Side-chain substitutions in a minibinder against ClpS

The target is bacterial ClpS, the adaptor protein that delivers substrates to the ATP-dependent Clp protease. The site of interest spans a helix and a neighboring strand, which an 87-residue minibinder faces with its first two helices.

Target sequence: MGIGFEVEVEKDVQTYIPAKVVVYNDDWHTFEEVIYQIMKAIKCDLETAQNLTWEIHTKGKAVVYEGDFEEALKVANILEEIDLSVEIIL

Starting binder sequence: EGPALRLAKEFFDIIAKQMLVDLSAQFFDLLLRTAEKIAKMLKEKASPKDAREIEELLEELKKEYKREKKEFIEREERRRKRGGGNQ

In silico complex, binder last:
């Protein structure tokens, strides 16, 4: 057992392309709405969503997700369910 | 074909797939804006021939965007009228 043999498995990873999801501040959503939607979109804890929501408010925008492009689009779709202002940055 | 064209094809395939899961008109607009930014970025790094092919791929994606957005709007209109019963 413990034979040092490295098996190279062909990876089916075609979509790892770094992307960022940015949310911009608006005057139409409450903090609680934004917090909830961020938690839903990126599956983070309450503290993280609160910090991001505060950053959006105080600095006008925040990067709420950074990762794979395909996942970033899914995150953006969830954020836009409540008409948040979203942009994808590469 | 060069690396910029290959990458453009991968981006546009991903974007096209996302058009099938649309939940709002704003998401369709985001997808198109994202595709346009990608095309601009990659054409700058591509040969003249590959840049033309990237533009052609973008135009094909725009046709798909128009079709999918139109179908989405028509589905929402049919749903609203059908919710009125047998009138």
């Amino acid at each position: 057992m413990g034979i040092g043999f490295e098996v190279e498995v062909e990876k089916d990873v075609q979509t790892y392309i770094p992307a960022k999801v940015v949310v911009y501040n608006d005057d139409w959503h409450t903090f609680e709405e934004v917090i909830y939607q961020i938690m839903k979109a990126i599956k983070c804890d309450l503290e993280t969503a609160q910090n991001l929501t505060w950053e959006i408010h105080t600095k006008g925008k925040a990067v709420v997700y950074e990762g794979d492009f395909e996942e970033a689009l899914k995150v953006a779709n969830i954020l836009e369910e409540i008409d948040l202002s979203v942009e994808i940055i590469l | 074909e060069g690396p910029a064209l290959r990458l453009a094809k991968e981006f546009f395939d991903i974007i096209a797939k996302q058009m099938l899961v649309d939940l709002s008109a704003q998401f369709f607009d985001l997808l198109l804006r994202t595709a346009e930014k990608i095309a601009k970025m990659l054409k700058e790094k591509a040969s003249p021939k590959d840049a033309r092919e990237i533009e052609e791929l973008l135009e094909e994606l725009k046709k798909e965007y128009k079709r999918e957005k139109k179908e989405f709007i028509e589905r929402e209109e049919r749903r609203r009228k059908r919710g009125g019963g047998n009138q």

The target's helix presents Phe69, Glu70, Leu73, Asn77 and Glu80, its strand presents Val86, Glu87 and Ile88, and its loops add Ile17, Asp83 and Leu90. All structures and binding changes here are computed predictions, unconfirmed by measurement. Each mutant is compared with the parent sequence, the best design up to that point, and its substitutions are carried forward only where stated.

1. The first mutant combines I14Y and S24Y. The binder's Ile14, in helix 1, rests against target Phe69 and Glu70, while its loop residue Ser24 grazes target Glu80. Basically, the pair pushes predicted binding sharply downward. No reliable bound arrangement emerges, so contacts cannot show which tyrosine is responsible.

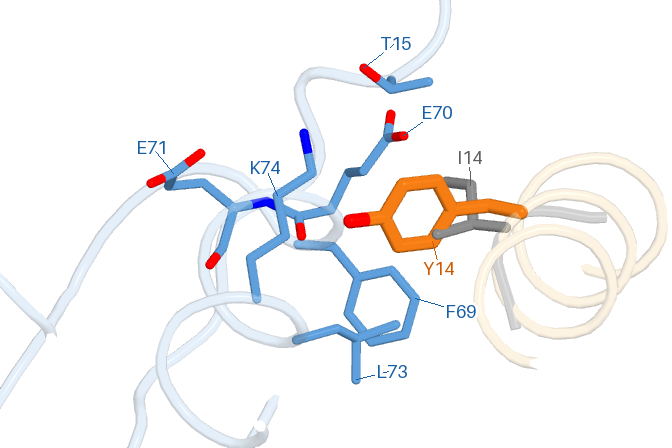
I14Y overlaid on the parent's pose, with the old side chain gray, the new one orange, and target residues including Phe69, Glu70 and Leu73 blue. Here and below, any dashes link polar atoms that lie close in one sampled model; the text counts only contacts that most of the models share.

2. Next come I14F and L30M. The binder's Ile14 contacts target Phe69 and Glu70, and its Leu30, in helix 2, lies against target Glu80, Val86, Glu87 and Ile88. The variant shows much poorer predicted binding. Its placement is uncertain, and either the rigid ring or the flexible methionine could be spoiling the fit.

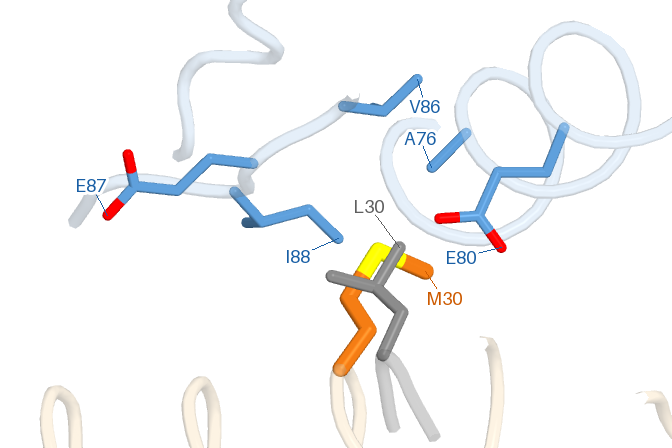
L30M with target Ala76, Glu80, Val86, Glu87 and Ile88.

3. I38F changes a helix 2 isoleucine that meets target Phe69 and Leu90. When introduced into this binder, it is predicted to impair binding. The model cannot place the mutant with confidence, but a ring may be too bulky for the space that isoleucine fills.

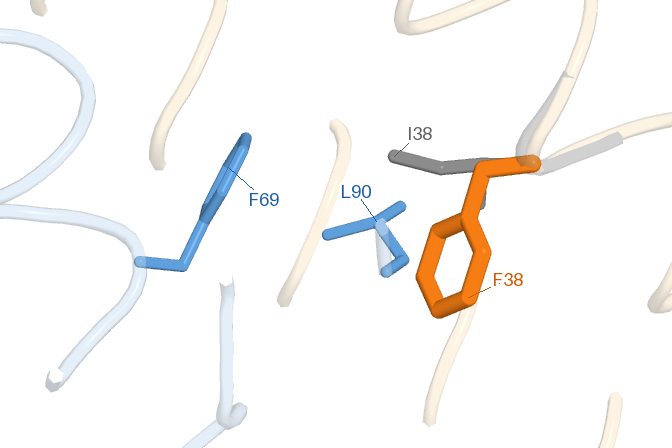
I38F beside target Phe69 and Leu90.

4. I14Y now appears alone, replacing the isoleucine against target Phe69 and Glu70. Modeling suggests that the binder loses a great deal of affinity. There is no dependable pose to inspect, though crowding by the ring is plausible. This substitution is enough to account for the first mutant's result, leaving the effect of S24Y unknown.

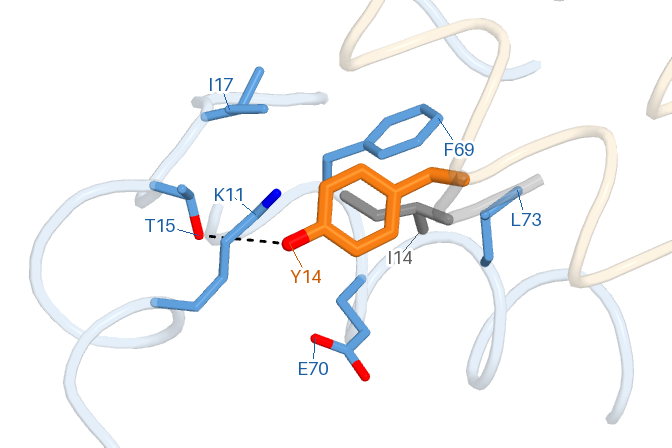
I14Y among target Thr15, Ile17, Phe69, Glu70 and Leu73.

5. I14A trims the side chain facing target Phe69 and Glu70, while L30Y enlarges the one facing target Glu80 and the strand. The pair is expected to weaken the complex greatly. The bound geometry is unresolved; alanine may leave a gap, tyrosine may crowd the strand, or both.

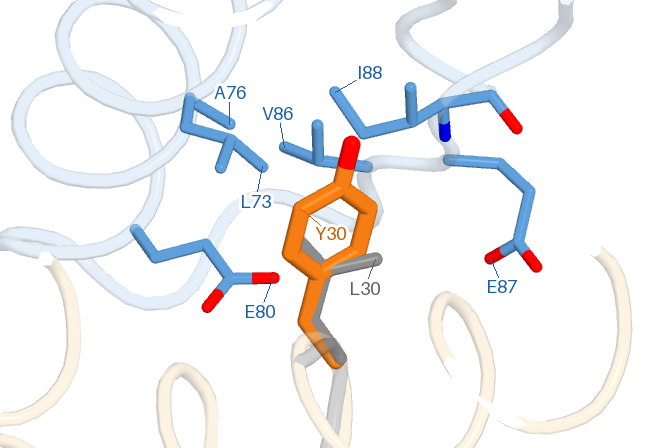
L30Y overlaid on the parent's pose, near target Glu80, Val86, Glu87 and Ile88.

6. Q18N shortens a helix 1 glutamine that leans on target Leu73. Basically, predicted binding goes nowhere. Asparagine still reaches Leu73, which may explain the tolerance. Elsewhere, binder Met41 picks up target Leu90, while binder Leu30 lets go of the target's strand.

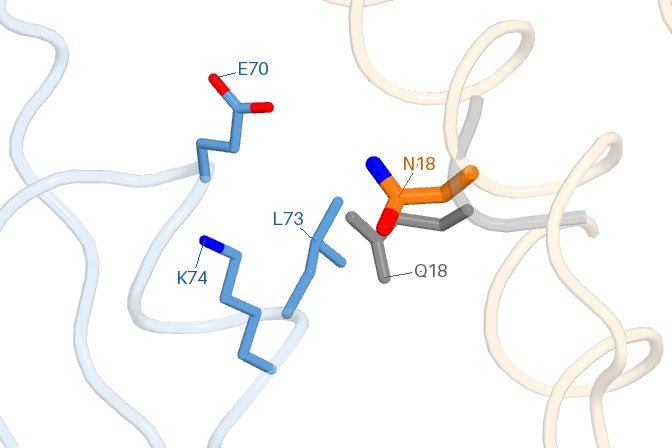
Q18N with target Glu70, Leu73 and Lys74.

7. F11I replaces a helix 1 ring that touches target Ile17, Phe69 and Leu90. The variant shows far better predicted binding and becomes the parent sequence. Isoleucine keeps the Phe69 and Leu90 contacts, and the binder shifts: its Gln18 trades target Leu73 for a hydrogen bond to Glu70, its Phe27 reaches target Leu73, and its Leu30 reaches target Ala76. Some packing against target Asp83 and Val86 is lost. The smaller side chain probably lets both helices settle more comfortably.

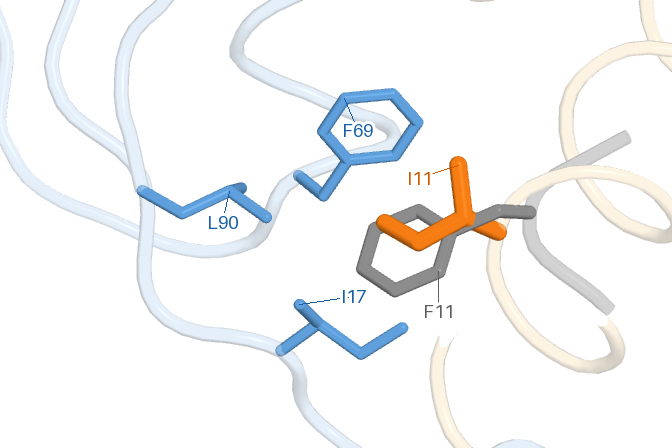
F11I with target Ile17, Phe69 and Leu90.

8. I38A cuts back the binder's isoleucine at target Phe69 and Leu90. When introduced into the new parent, it is predicted to impair binding severely. No trustworthy pose results. Since phenylalanine also fares poorly, this position seems to need a hydrophobic side chain of intermediate size.

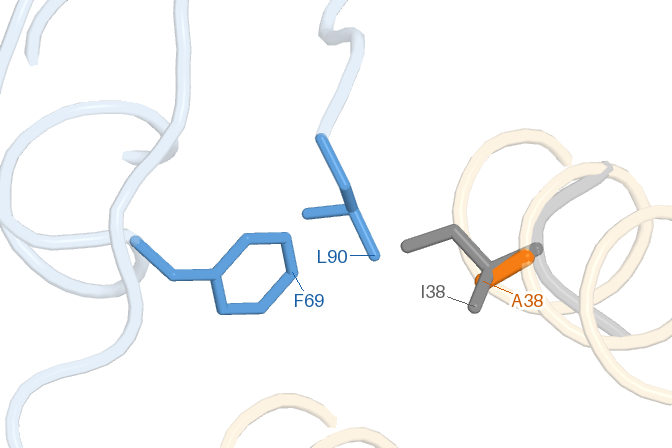
I38A overlaid on the parent's pose, beside target Phe69 and Leu90.

9. E10Y replaces a helix 1 glutamate touching target Thr15, and L30I alters the leucine now against target Ala76 and Asn77. Modeling suggests a large loss of affinity. In a shifted pose, the tyrosine meets target Thr15 and Ile17, and the isoleucine meets target Glu80. Binder Gln18 loses its hydrogen bond to target Glu70, and binder Arg33 its salt bridge to Glu80. These losses may outweigh the new packing, though neither substitution can be singled out.

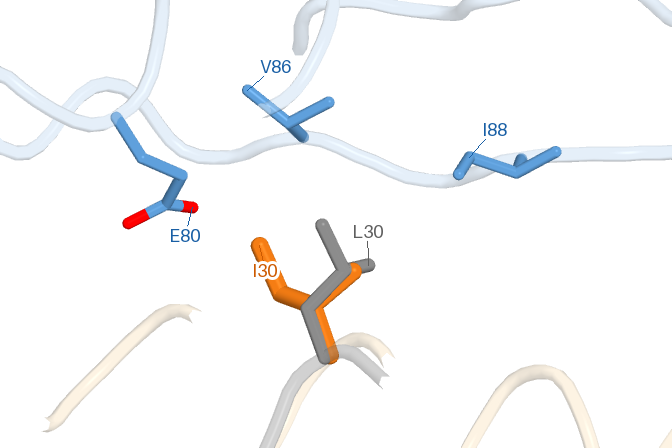
L30I with the parent overlaid on the new pose, near target Glu80, Val86 and Ile88.

10. Q26R changes a helix 2 glutamine that hydrogen-bonds to the backbone of target Glu80. It is expected to leave the strength of the complex about unchanged. Arginine keeps that bond, lies along Glu80 and forms a salt bridge with target Asp83. Such a bridge may only just repay the cost of taking charged groups out of water.

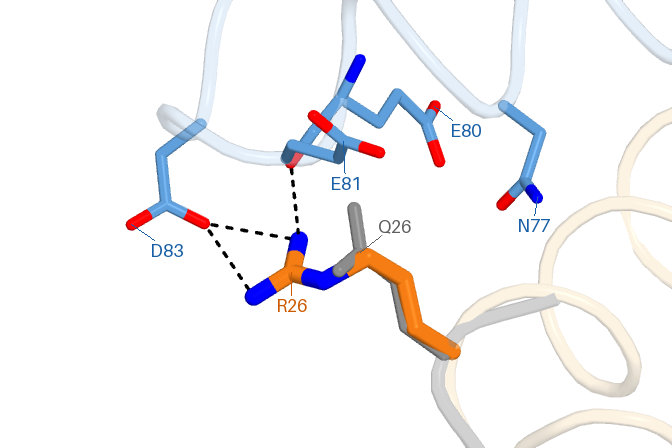
Q26R with target Asn77, Glu80, Glu81 and Asp83.

11. I14L and I15V alter adjacent helix 1 isoleucines that both touch target Phe69, with the first also touching Glu70. Basically, the pair pushes computed binding steeply downward. The new side chains keep the same partners, so the contacts do not explain the loss.

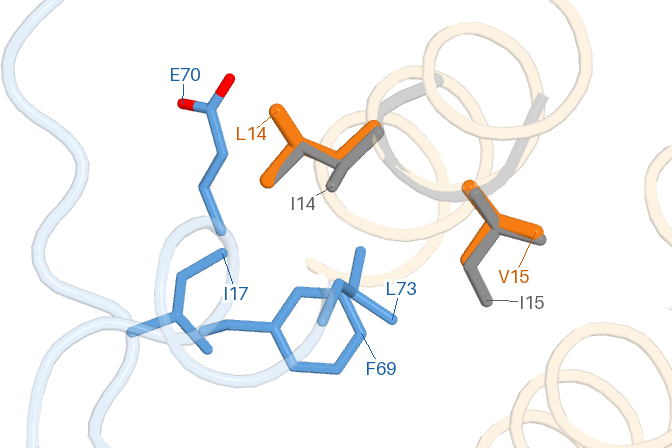
I14L and I15V with the parent overlaid on the new pose, near target Ile17, Phe69, Glu70 and Leu73.

12. R33S and T34Y both fall in helix 2, where the arginine pairs with target Glu80 and the threonine sits against target Phe69 and Leu73. The variant shows far poorer predicted binding. It cannot be positioned reliably. Serine cannot supply the salt bridge and tyrosine may be too large, but their effects are not separated.

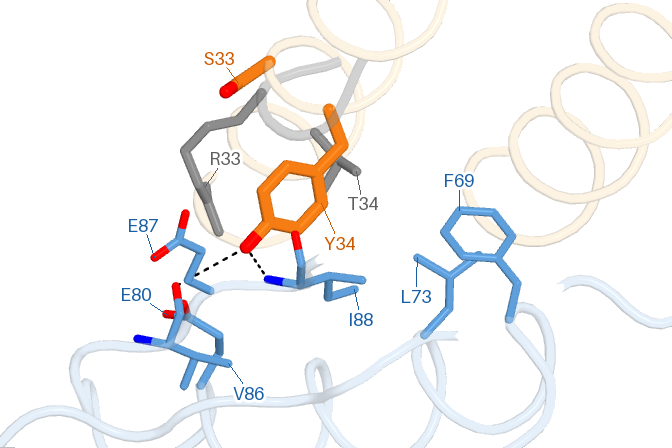
T34Y and R33S with target Phe69, Leu73, Glu80 and Glu87.

13. I15V alone shortens a binder side chain touching target Phe69. When introduced into this binder, it has essentially no predicted effect on binding. Valine keeps the contact, and binder Thr34 gains one with target Ile88. This points to I14L, alone or in combination, as the problem in mutant 11, suggesting that even the branching of binder residue 14 matters.

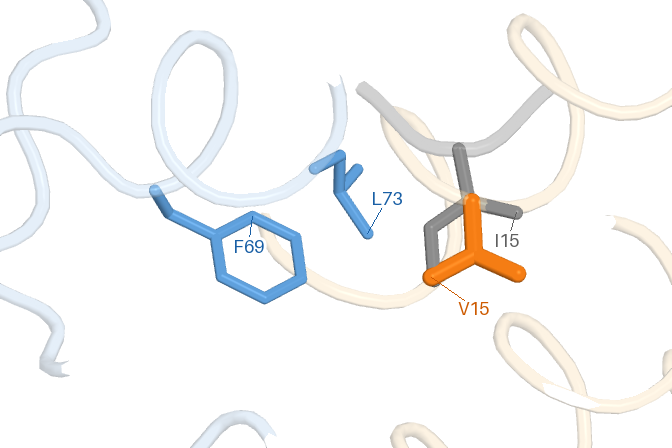
I15V beside target Phe69 and Leu73.

14. Q18H and Q26R replace glutamines that hydrogen-bond to target Glu70 and the backbone of target Glu80, respectively. Modeling suggests that the binder gains affinity, and both substitutions join the parent sequence. Histidine keeps the Glu70 bond while pressing against Glu70 and Leu73, and arginine again bridges to target Asp83. Because Q26R alone is neutral, the gain probably needs histidine's blend of polarity and flat packing surface, possibly with help from the arginine.

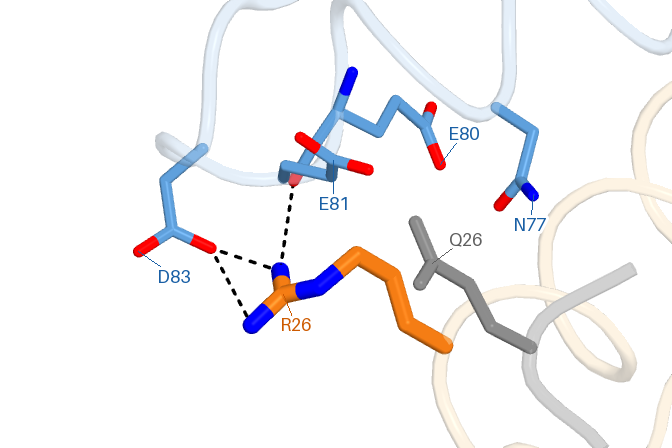
Q26R in the double mutant, with target Asn77, Glu80, Glu81 and Asp83.

15. T34L enlarges the binder threonine now lying against target Phe69 and Ile88. It is expected to weaken the complex markedly. Leucine touches the same residues, but binder Ile11 loses target Ile17 and binder Leu31 loses target Leu73, despite some gains elsewhere. Extra bulk may prop the helices off the surface, which would also fit the mutant containing T34Y.

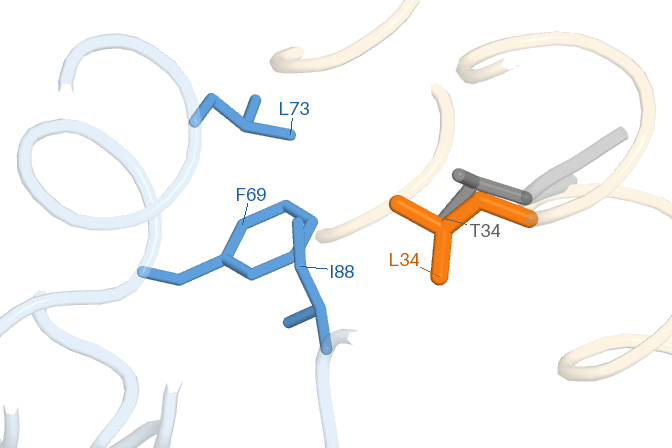
T34L with the parent overlaid on the new pose, near target Phe69, Leu73 and Ile88.

16. E10H replaces a binder glutamate that now only brushes target Ile17. Basically, it pushes predicted binding downward. Histidine is just as peripheral, while binder Arg26 loses its hydrogen bond to the target's Glu80 backbone and other contacts form. These changes offer no clear explanation.

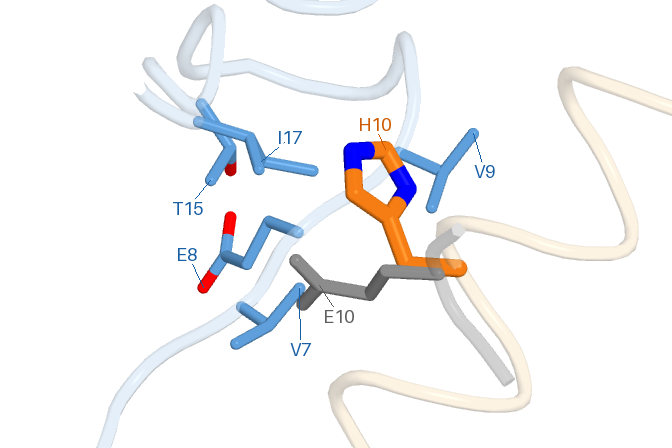
E10H with the parent overlaid on the new pose, near target Val9, Thr15 and Ile17.

17. D22P changes an aspartate in the loop between the binder's helices, where it has no lasting target contact. The variant shows far better predicted binding and becomes the parent sequence. Proline itself only skims target Asn77, but its neighbors Val21 and Leu23 gain backbone hydrogen bonds to that residue, and Leu23 also nestles against it. Proline restricts backbone rotation, so it probably holds the loop in a shape that suits Asn77, outweighing contacts lost elsewhere.

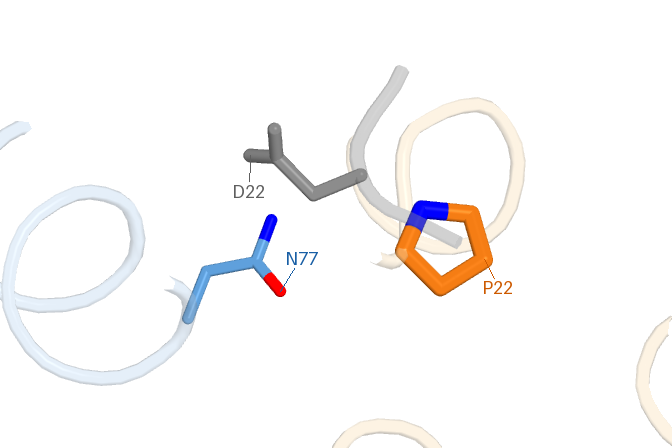
D22P with the parent overlaid on the new pose, beside target Asn77.

18. I11W replaces the isoleucine against target Ile17 and Phe69, and L30M the leucine against target Glu80, Val86 and Glu87. When introduced together, they are predicted to impair binding severely. Tryptophan adds target Leu90, while methionine exchanges leucine's partners for target Ile88. A large ring may undo the benefit of F11I, although the methionine could also be responsible.

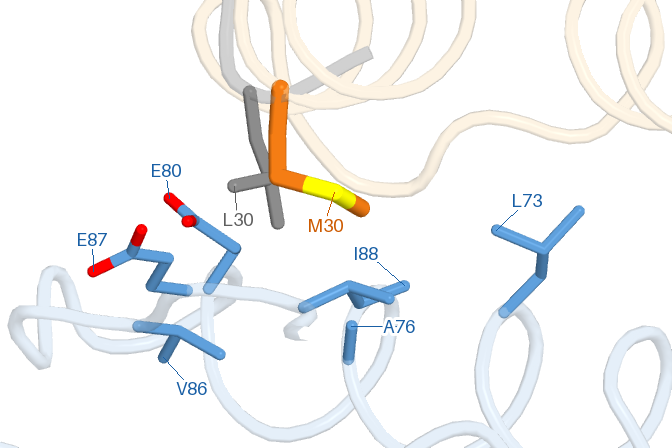
L30M with target Leu73, Ala76, Glu80, Val86, Glu87 and Ile88.

19. F27P replaces a helix 2 ring lying over target Ala76 and Asn77. Modeling suggests that the binder loses much of its affinity. Proline hardly reaches Asn77, and the backbone bonds from binder Val21 and Leu23 to that residue disappear. Losing the ring and straining the helix may both unsettle the adjoining loop.

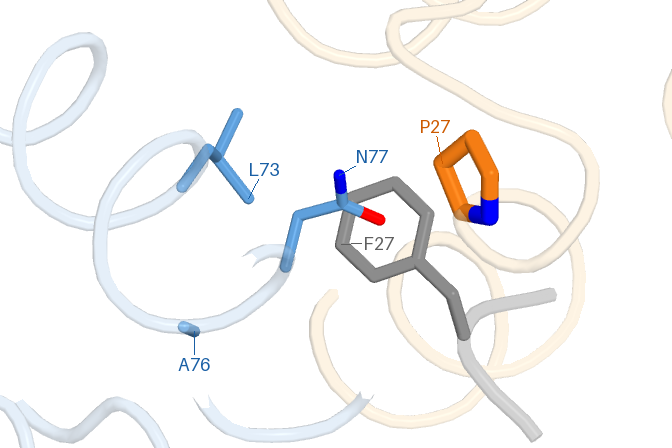
F27P with target Leu73, Ala76 and Asn77.

The best design overall is mutant 17, which carries F11I, Q18H, D22P and Q26R. It is predicted to bind far better than the starting design, and its interface is modeled with confidence.

Final binder sequence: EGPALRLAKEIFDIIAKHMLVPLSARFFDLLLRTAEKIAKMLKEKASPKDAREIEELLEELKKEYKREKKEFIEREERRRKRGGGNQ

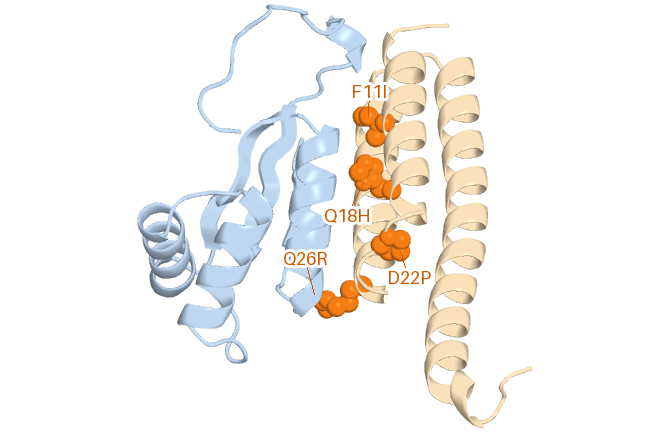
The whole final complex, with the target pale blue, the binder pale orange, and side chains that differ from the start as orange spheres.

Around target Phe69, the predictions favor compact, branched side chains: binder Ile11, Ile14, Thr34 and Ile38, with isoleucine or valine at position 15. Aromatic rings at binder positions 11, 14 and 38 are disfavored, as are leucine at 34 and alanine at 38. Farther along the site, they favor keeping binder Phe27 over target Ala76 and Asn77 and avoiding proline there. Binder Leu30 is the safest choice beside the strand, though it is never varied alone, and Glu10 is also best retained.

Around this hydrophobic center, the predictions favor polar partners for the target's acidic residues. Binder His18 faces target Glu70, together with binder Arg26 at target Glu80 and Asp83, while binder Arg33 and Lys37 pair with target Glu87. An added salt bridge alone need not help. Finally, they favor proline at binder position 22, in a loop whose backbone hydrogen-bonds to target Asn77.